# Fitting a minibinder to a tetratricopeptide repeat protein

How do you cover a greasy patch that has charges along its edge? Nonpolar side chains gain from being buried together, while a charged group gives up water at a cost and needs a partner in return. That is the problem at this site, a largely helical surface near the C-terminus of a tetratricopeptide repeat protein from Methanobrevibacter smithii.

Target sequence, possibly a single domain: MNVESLQIISKFMNDYEYEKAMELCDEFLKKDNDNSHLWALKGCCLNHFEKYVEAMECYNRSLSGDDENPFIWFHVGKILMEYDLFDDALECFNNSLEINPADDMALYSKGECLMFKKSYAEAIPVLIWLLDLIPNI

Starting minibinder: SREELILSYEYIMFFKRVVLAYWDENPDNIPDDDPDGPPSRRPGDRFADLGPGDMTRDDLREILEEGDRRMDELEEALAQ

The two are predicted to dock like this:
């Protein structure tokens, strides 16, 4: 699968044409069923439509081919929070942060997850880490 | 950018909410500073080097005050 195909799909997503983007993902997956990038893009489209179970299936297919994508780990974690699976979500945010330790959105989401669990003592060092990423004025 | 300033403000607000929730959950279990012992945090130490169980009421107060100072600076920047 080539970079041009991924760029076309990304253009539709940037223009908020997620249904067209998903149709192209499905078309290209017929020819390249093991493509981790296509599964990730399809997952993003389904996540936009709030079809979380289907999005999760796509993200899992993407991760089985390439588990070093912090973006996918982050979104899997966010979906797990929608289902109150906070321990599993924390594992996903930790996986994302292991790959990209400077991801402020992942640190914030980990803090939110810990707050839902009422684990305030554990949330404090996470948010101190987040605040250390904020530039001084 | 203005968006970065607003996001930074939200992060500090969330942090303060977490610190206050921690304090409210166990107000009597957070130790006071030991007036006869060493300070729990030395000047120059990062708060990230302390676990929550190591933080005193004075440490938590200092963190909240630092957050307030940072928020005041962001508000001034946003007003321009």
């Amino acid at each position: 699968m080539n970079v041009e195909s991924l760029q076309i799909i990304s253009k539709f997503m940037n223009d908020y044409e997620y249904e067209k983007a998903m149709e192209l993902c499905d078309e290209f997956l017929k020819k390249d069923n093991d493509n981790s990038h296509l599964w990730a893009l399809k997952g993003c489209c389904l996540n936009h439509f709030e079809k979380y179970v289907e999005a999760m299936e796509c993200y899992n297919r993407s991760l089985s081919g390439d588990d070093e994508n912090p973006f996918i780990w982050f979104h899997v974690g966010k979906i797990l929070m929608e289902y109150d699976l906070f321990d599993d979500a924390l594992e996903c945010f930790n996986n994302s942060l292991e790959i990209n330790p400077a991801d402020d959105m992942a640190l914030y989401s980990k803090g939110e997850c810990l707050m839902f669990k009422k684990s305030y003592a554990e949330a404090i060092p996470v948010l101190i880490w987040l605040l250390d990423l904020i530039p001084n004025i | 950018s203005r968006e970065e300033l607003i996001l930074s403000y939200e992060y500090i607000m969330f942090f303060k909410r977490v610190v206050l929730a921690y304090w409210d959950e166990n107000p009597d279990n957070i130790p006071d500073d030991d007036p006869d012992g060493p300070p729990s945090r030395r000047p120059g130490d990062r708060f990230a080097d302390l676990g929550p169980g190591d933080m005193t009421r004075d440490d938590l107060r200092e963190i909240l005050e630092e957050g307030d100072r940072r928020m005041d600076e962001l508000e001034e920047a946003l007003a321009q």

The binder has 80 residues, and every residue numbered above 100 here belongs to the target. All structures and binding effects are computed, and none is measured.

## Trial 1

What happens with Y11M in the binder's first helix and A48R in its second?

Prediction: Affinity decreases. Tyr11 lies against Asp104, Tyr108, Leu130 and Ile134 and hydrogen-bonds to Asp104. Methionine keeps the packing and adds Met105, but loses the bond. Arg48 makes a salt bridge to Asp132, which alanine only grazes. With gains and losses mixed, neither edit can be singled out.

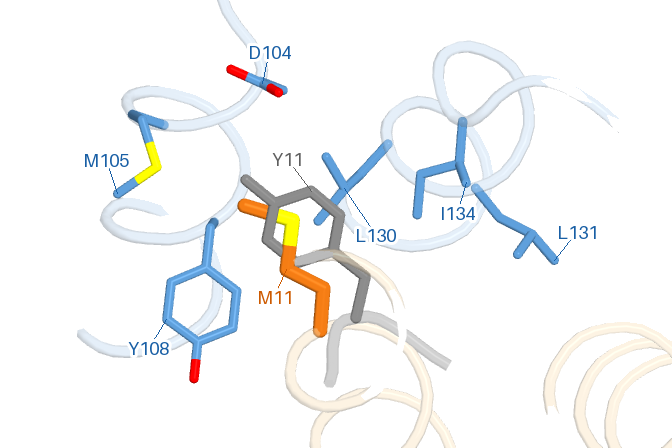
Y11M near target Asp104, Tyr108 and Ile134, with the old side chain gray, the new one orange and target residues blue. Here and below, any dashes link polar atoms that lie close in one sampled model; the text counts only contacts that most of the models share.

## Trial 2

Suppose Y11M comes with R46P, in the second helix?

Prediction: The modelled interface deteriorates. Met11 again gives up the hydrogen bond. Pro46 touches Trp129 but cannot replace arginine's salt bridge to Asp132. Proline can also strain a helix, so there are several possible causes.

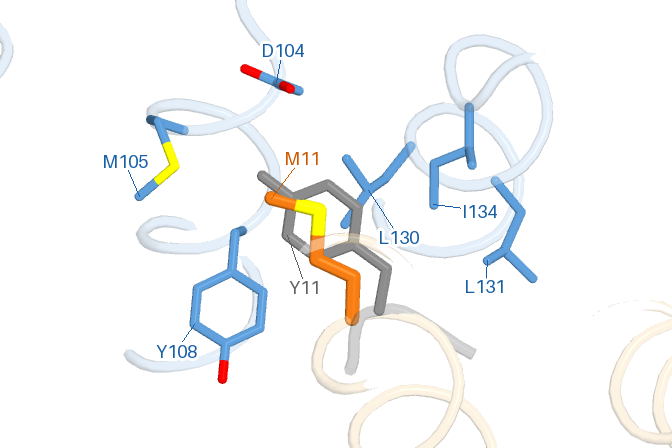
Y11M beside target Asp104, Tyr108, Leu130 and Ile134.

## Trial 3

How do L7F and F14Y, both in the first helix, fare?

Prediction: Affinity decreases sharply, and the binder has no reliable placement. Beforehand, Leu7 only brushes Asp104, while Phe14 nestles among Tyr108, Gly111, Glu112, Met115 and Leu127. An added hydroxyl might crowd that pocket, but there are no new contacts to check, and Phe7 could be responsible.

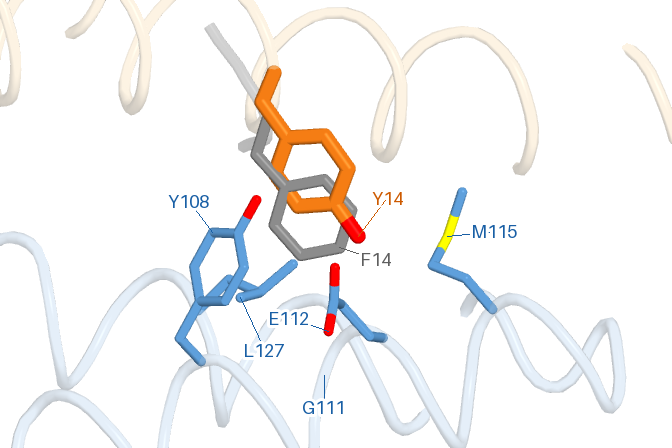
F14Y with target Tyr108, Gly111, Glu112, Met115 and Leu127.

## Trial 4

What about M55I in a loop and L74Q in the third helix?

Prediction: The modelled interface deteriorates badly. Met55 rests on Ile124, whereas the shorter, branched isoleucine hardly reaches Ile128. Nearby Pro52 loses Ala121. Gln74 still meets Ile137, but offers a polar amide to a hydrocarbon. Both edits plausibly weaken nonpolar packing.

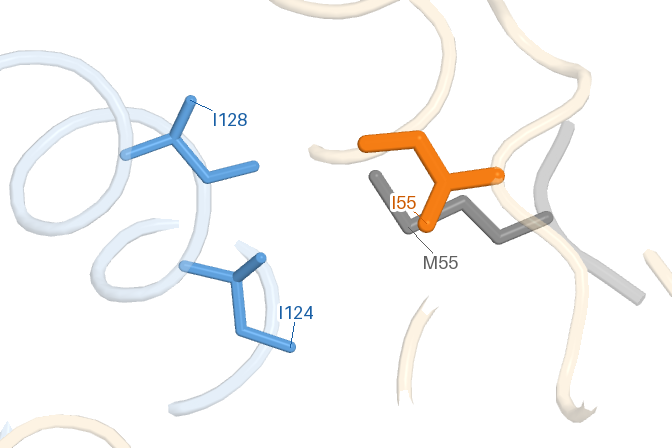
M55I near target Ile124 and Ile128.

## Trial 5

What follows from F14H and E25Q in the first helix?

Prediction: Affinity decreases. His14 hydrogen-bonds to the backbone of Tyr108 and Glu112 but loses phenylalanine's contact with Met115. Gln25 touches Tyr120 just as glutamate does. The likely lesson is that new hydrogen bonds need not repay the cost of burying a more polar ring.

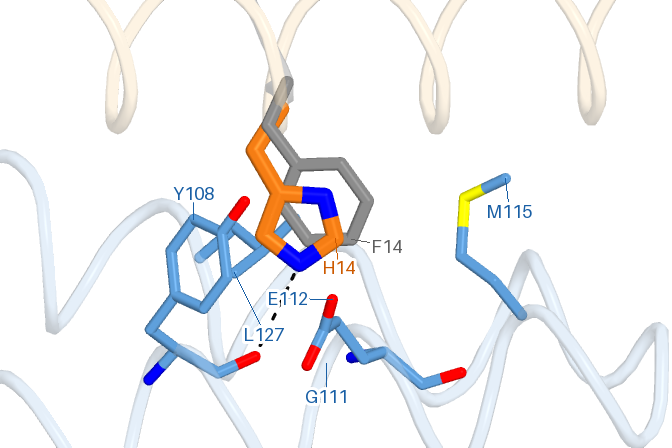
F14H among target Tyr108, Gly111, Glu112, Met115 and Leu127.

## Trial 6

Where do Y22H in the first helix and E73Y in the third lead?

Prediction: Affinity is essentially unchanged, and the edits are not kept. His22 preserves tyrosine's contacts with Tyr120, Ala121 and Ile124. Tyr73 settles against Ile137, which glutamate scarcely touches, while Arg46 loses its salt bridge. These effects may be small, or may cancel.

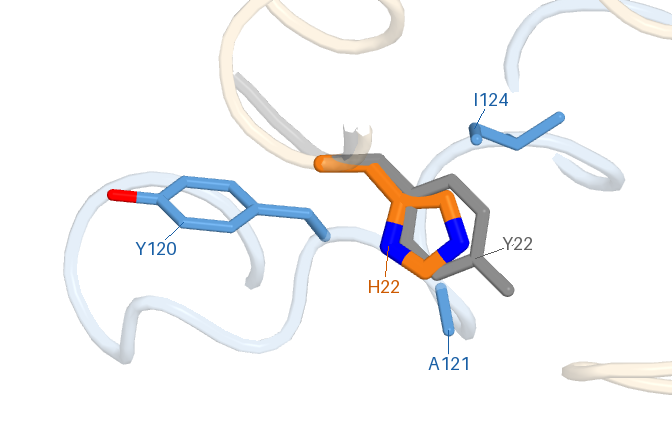
Y22H beside target Tyr120, Ala121 and Ile124.

## Trial 7

What if Y11D and Y22K put charges in the first helix?

Prediction: Affinity falls steeply, with no trustworthy binding arrangement. Both tyrosines normally cover largely nonpolar surface. Asp11 would bring a negative charge near Asp104, and Lys22 would remove a ring from Tyr120 and Ile124. Either could plausibly unseat the helix.

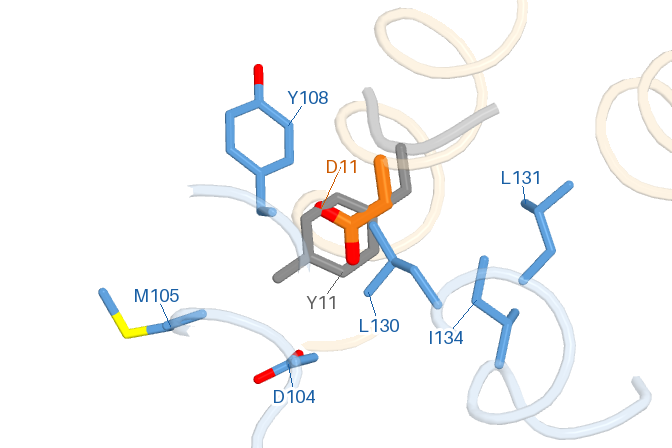
Y11D with target Asp104, Tyr108, Leu130 and Ile134.

## Trial 8

How does the binder respond to I12D, R46M and L74H, one in each helix?

Prediction: The modelled interface deteriorates greatly. Ile12 lightly touches Leu131 and Ile134; aspartate only skims Leu131. Met46 loses the bridge to Asp132, His74 leaves Ile137, and Ser8 slips off Ile134. Together these losses probably loosen the hold on the target's C-terminal end.

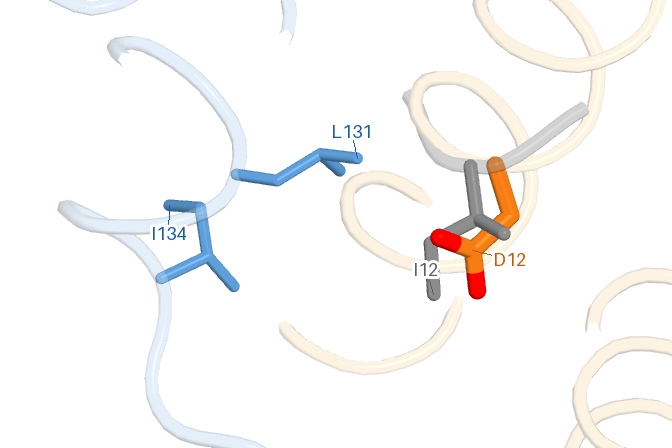
I12D near target Leu131 and Ile134.

## Trial 9

What does A21L, in the first helix, do alongside A48R?

Prediction: Affinity increases, making this the best design so far. Ala21 touches only Tyr120, while leucine also reaches Met115, and Val18 gains Tyr120. Arg48 has no lasting contact here, and Arg46 loses its bridge. Fuller nonpolar packing around Leu21 is the likelier explanation, though that edit is not tested alone.

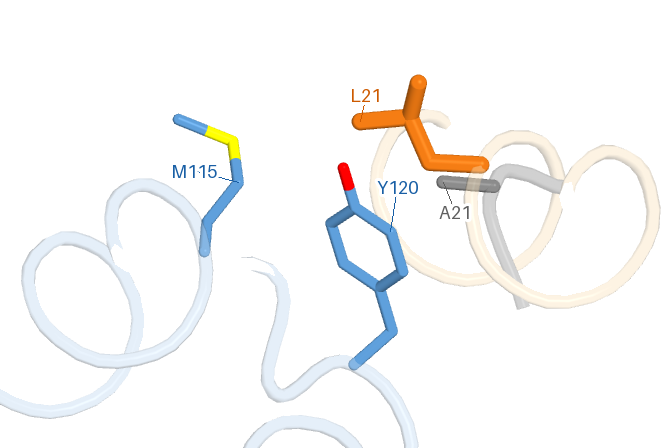
A21L beside target Met115 and Tyr120.

## Trial 10

With Leu21 and Arg48 in place, what comes of Y11H and the third-helix edit R70Q?

Prediction: The modelled interface deteriorates. His11 keeps Tyr108 and Leu130 but loses Asp104 and Ile134. In the best design so far, Arg70 lies on Ile134 and hydrogen-bonds to the backbone of Ile134 and Pro135. The shorter glutamine does neither. Ile12 also lets go of Leu131 and Ile134, suggesting that this whole end loosens.

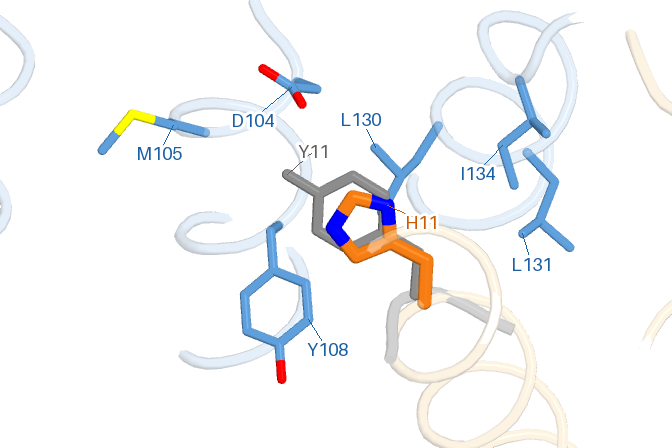
Y11H near target Asp104, Tyr108, Leu130 and Ile134.

## Trial 11

What is the effect of D45S in the second helix and M55Y in the loop?

Prediction: Affinity increases, and both edits join the best design so far. Met55 now touches only Ile128, whereas tyrosine spans Ile124, Pro125 and Ile128. Pro52 also gains Ala121 and Glu122. The broad ring probably suits this nonpolar patch. Position 45 has no stable contact before or after, though removing its charge could matter indirectly.

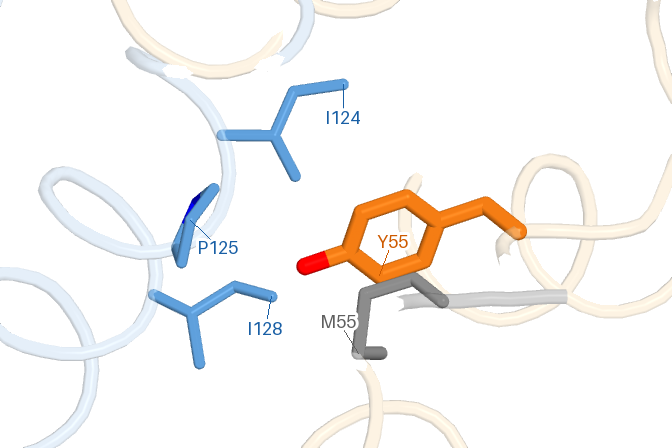
M55Y with target Ile124, Pro125 and Ile128.

## Trial 12

What happens when F14I, the loop edit P52I and R70L introduce aliphatic side chains?

Prediction: Affinity holds about level, so the best design so far stands. Ile14 keeps all of phenylalanine's partners except Gly111. Ile52 loses proline's contacts with Ala121, Glu122 and Pro125. Leu70 gives up arginine's hydrogen bonds but lies against Ile134 and Ile137. New contacts, including Arg17 with Met115 and Leu60 with Ile124, may compensate.

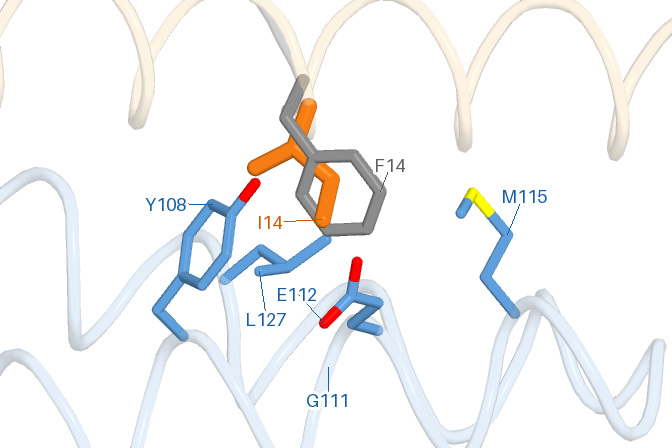
F14I among target Tyr108, Gly111, Glu112, Met115 and Leu127.

## Trial 13

How do two phenylalanines, from R48F and Y55F, compare?

Prediction: Affinity decreases. In the best design so far, Arg48 does form a salt bridge with Asp132, which Phe48 merely grazes. Phe55 retains all of tyrosine's packing, though Pro52 loses Glu122. The missing charge pair is the more visible cause, but the missing hydroxyl may contribute.

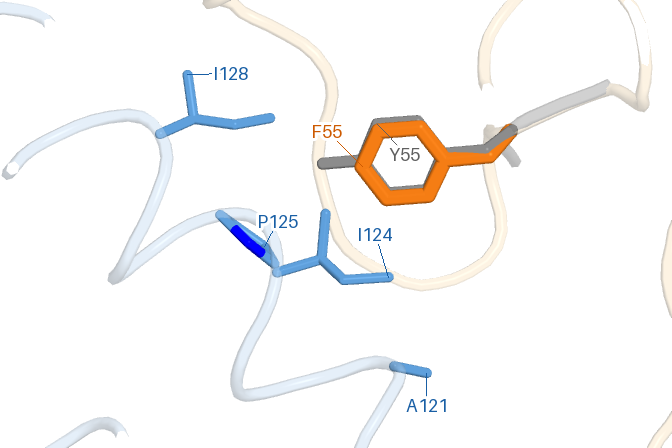
Y55F near target Ala121, Ile124, Pro125 and Ile128.

## Trial 14

What results from combining Y11V, F14R and R48L?

Prediction: There is a large drop in affinity. Val11 loses Asp104. Arg14 hydrogen-bonds to Tyr108 but brings a charge to Met115 and Leu127, probably at a heavy cost. Leu48 touches Trp129 and Asp132, leaving the salt bridge to Arg46. Leu21 also loses Met115, and Tyr55 loses Pro125, so the disturbance spreads.

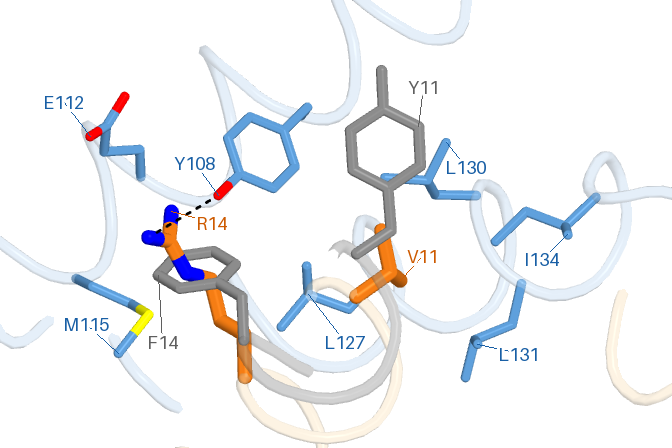
F14R and Y11V with target Tyr108, Glu112, Met115, Leu127, Leu130 and Ile134.

## Trial 15

What about Y11M together with D36G in a loop and E73A in the third helix?

Prediction: The modelled interface improves, and all three edits are carried forward. Met11 again trades the Asp104 hydrogen bond for contact with Met105. Position 36 stays clear of the target, and position 73 still only brushes Ile137. Since Y11M also appears in trials 1 and 2, the contacts do not explain this gain. Removing two negative charges near an acidic target may help, as may the edits already kept.

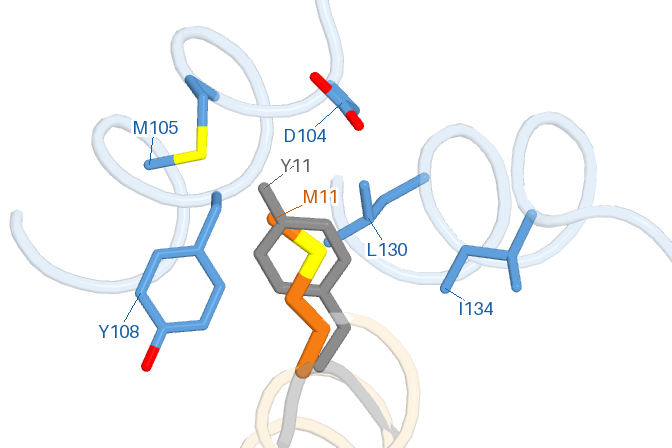
Y11M beside target Asp104, Met105, Tyr108, Leu130 and Ile134.

## Trial 16

How do F47Y and R48K in the second helix fare with R70E?

Prediction: Affinity decreases markedly. Tyr47 keeps phenylalanine's contact with Ile128, but Lys48, though positive, does not hold Asp132. Glu70 still touches Leu131 and Ile134, yet loses arginine's hydrogen bonds to their backbone and to Asn136. Leu70 in trial 12 also lacks those bonds, so a negative charge facing backbone carbonyls may be an added burden.

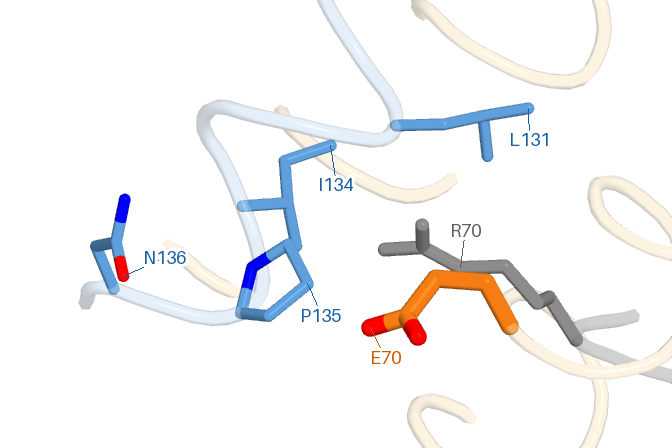
R70E near target Leu131, Ile134, Pro135 and Asn136.

## What this target wants from a binder

The best design overall comes from trial 15 and carries Y11M, A21L, D36G, D45S, A48R, M55Y and E73A. Its modelled interface is confidently placed and greatly improved over the start.

Final sequence: SREELILSYEMIMFFKRVVLLYWDENPDNIPDDDPGGPPSRRPGSRFRDLGPGDYTRDDLREILEEGDRRMDALEEALAQ

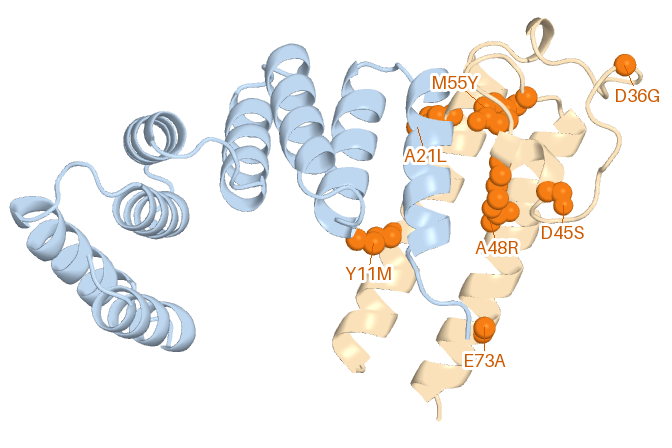
The final complex, with the target pale blue, the binder pale orange and side chains that differ from the start as orange spheres.

The predictions favor a nonpolar face on the binder's first helix. Position 11 takes methionine or tyrosine against Tyr108, Leu130 and Ile134. Phe14 fills the pocket by Met115 and Leu127, where isoleucine also seems tolerable. Ile12, Phe15, Val18 and Val19 continue the packing, Leu21 bridges Met115 and Tyr120, and a ring at 22 covers Tyr120 and Ile124.

Beside that helix, they favor an aromatic residue at 55 over Ile124 and Ile128, with Phe47 and Pro52 nearby and Leu74 on Ile137. Arginine suits the edges, pairing with Asp132 from position 48 and bonding to the target's backbone and Asn136 from position 70.

The predictions argue against charges at 11, 12, 14 and 22, polar groups at 14 and 74, and glutamate at 70. Because every trial combines edits, these preferences remain inferences about individual positions.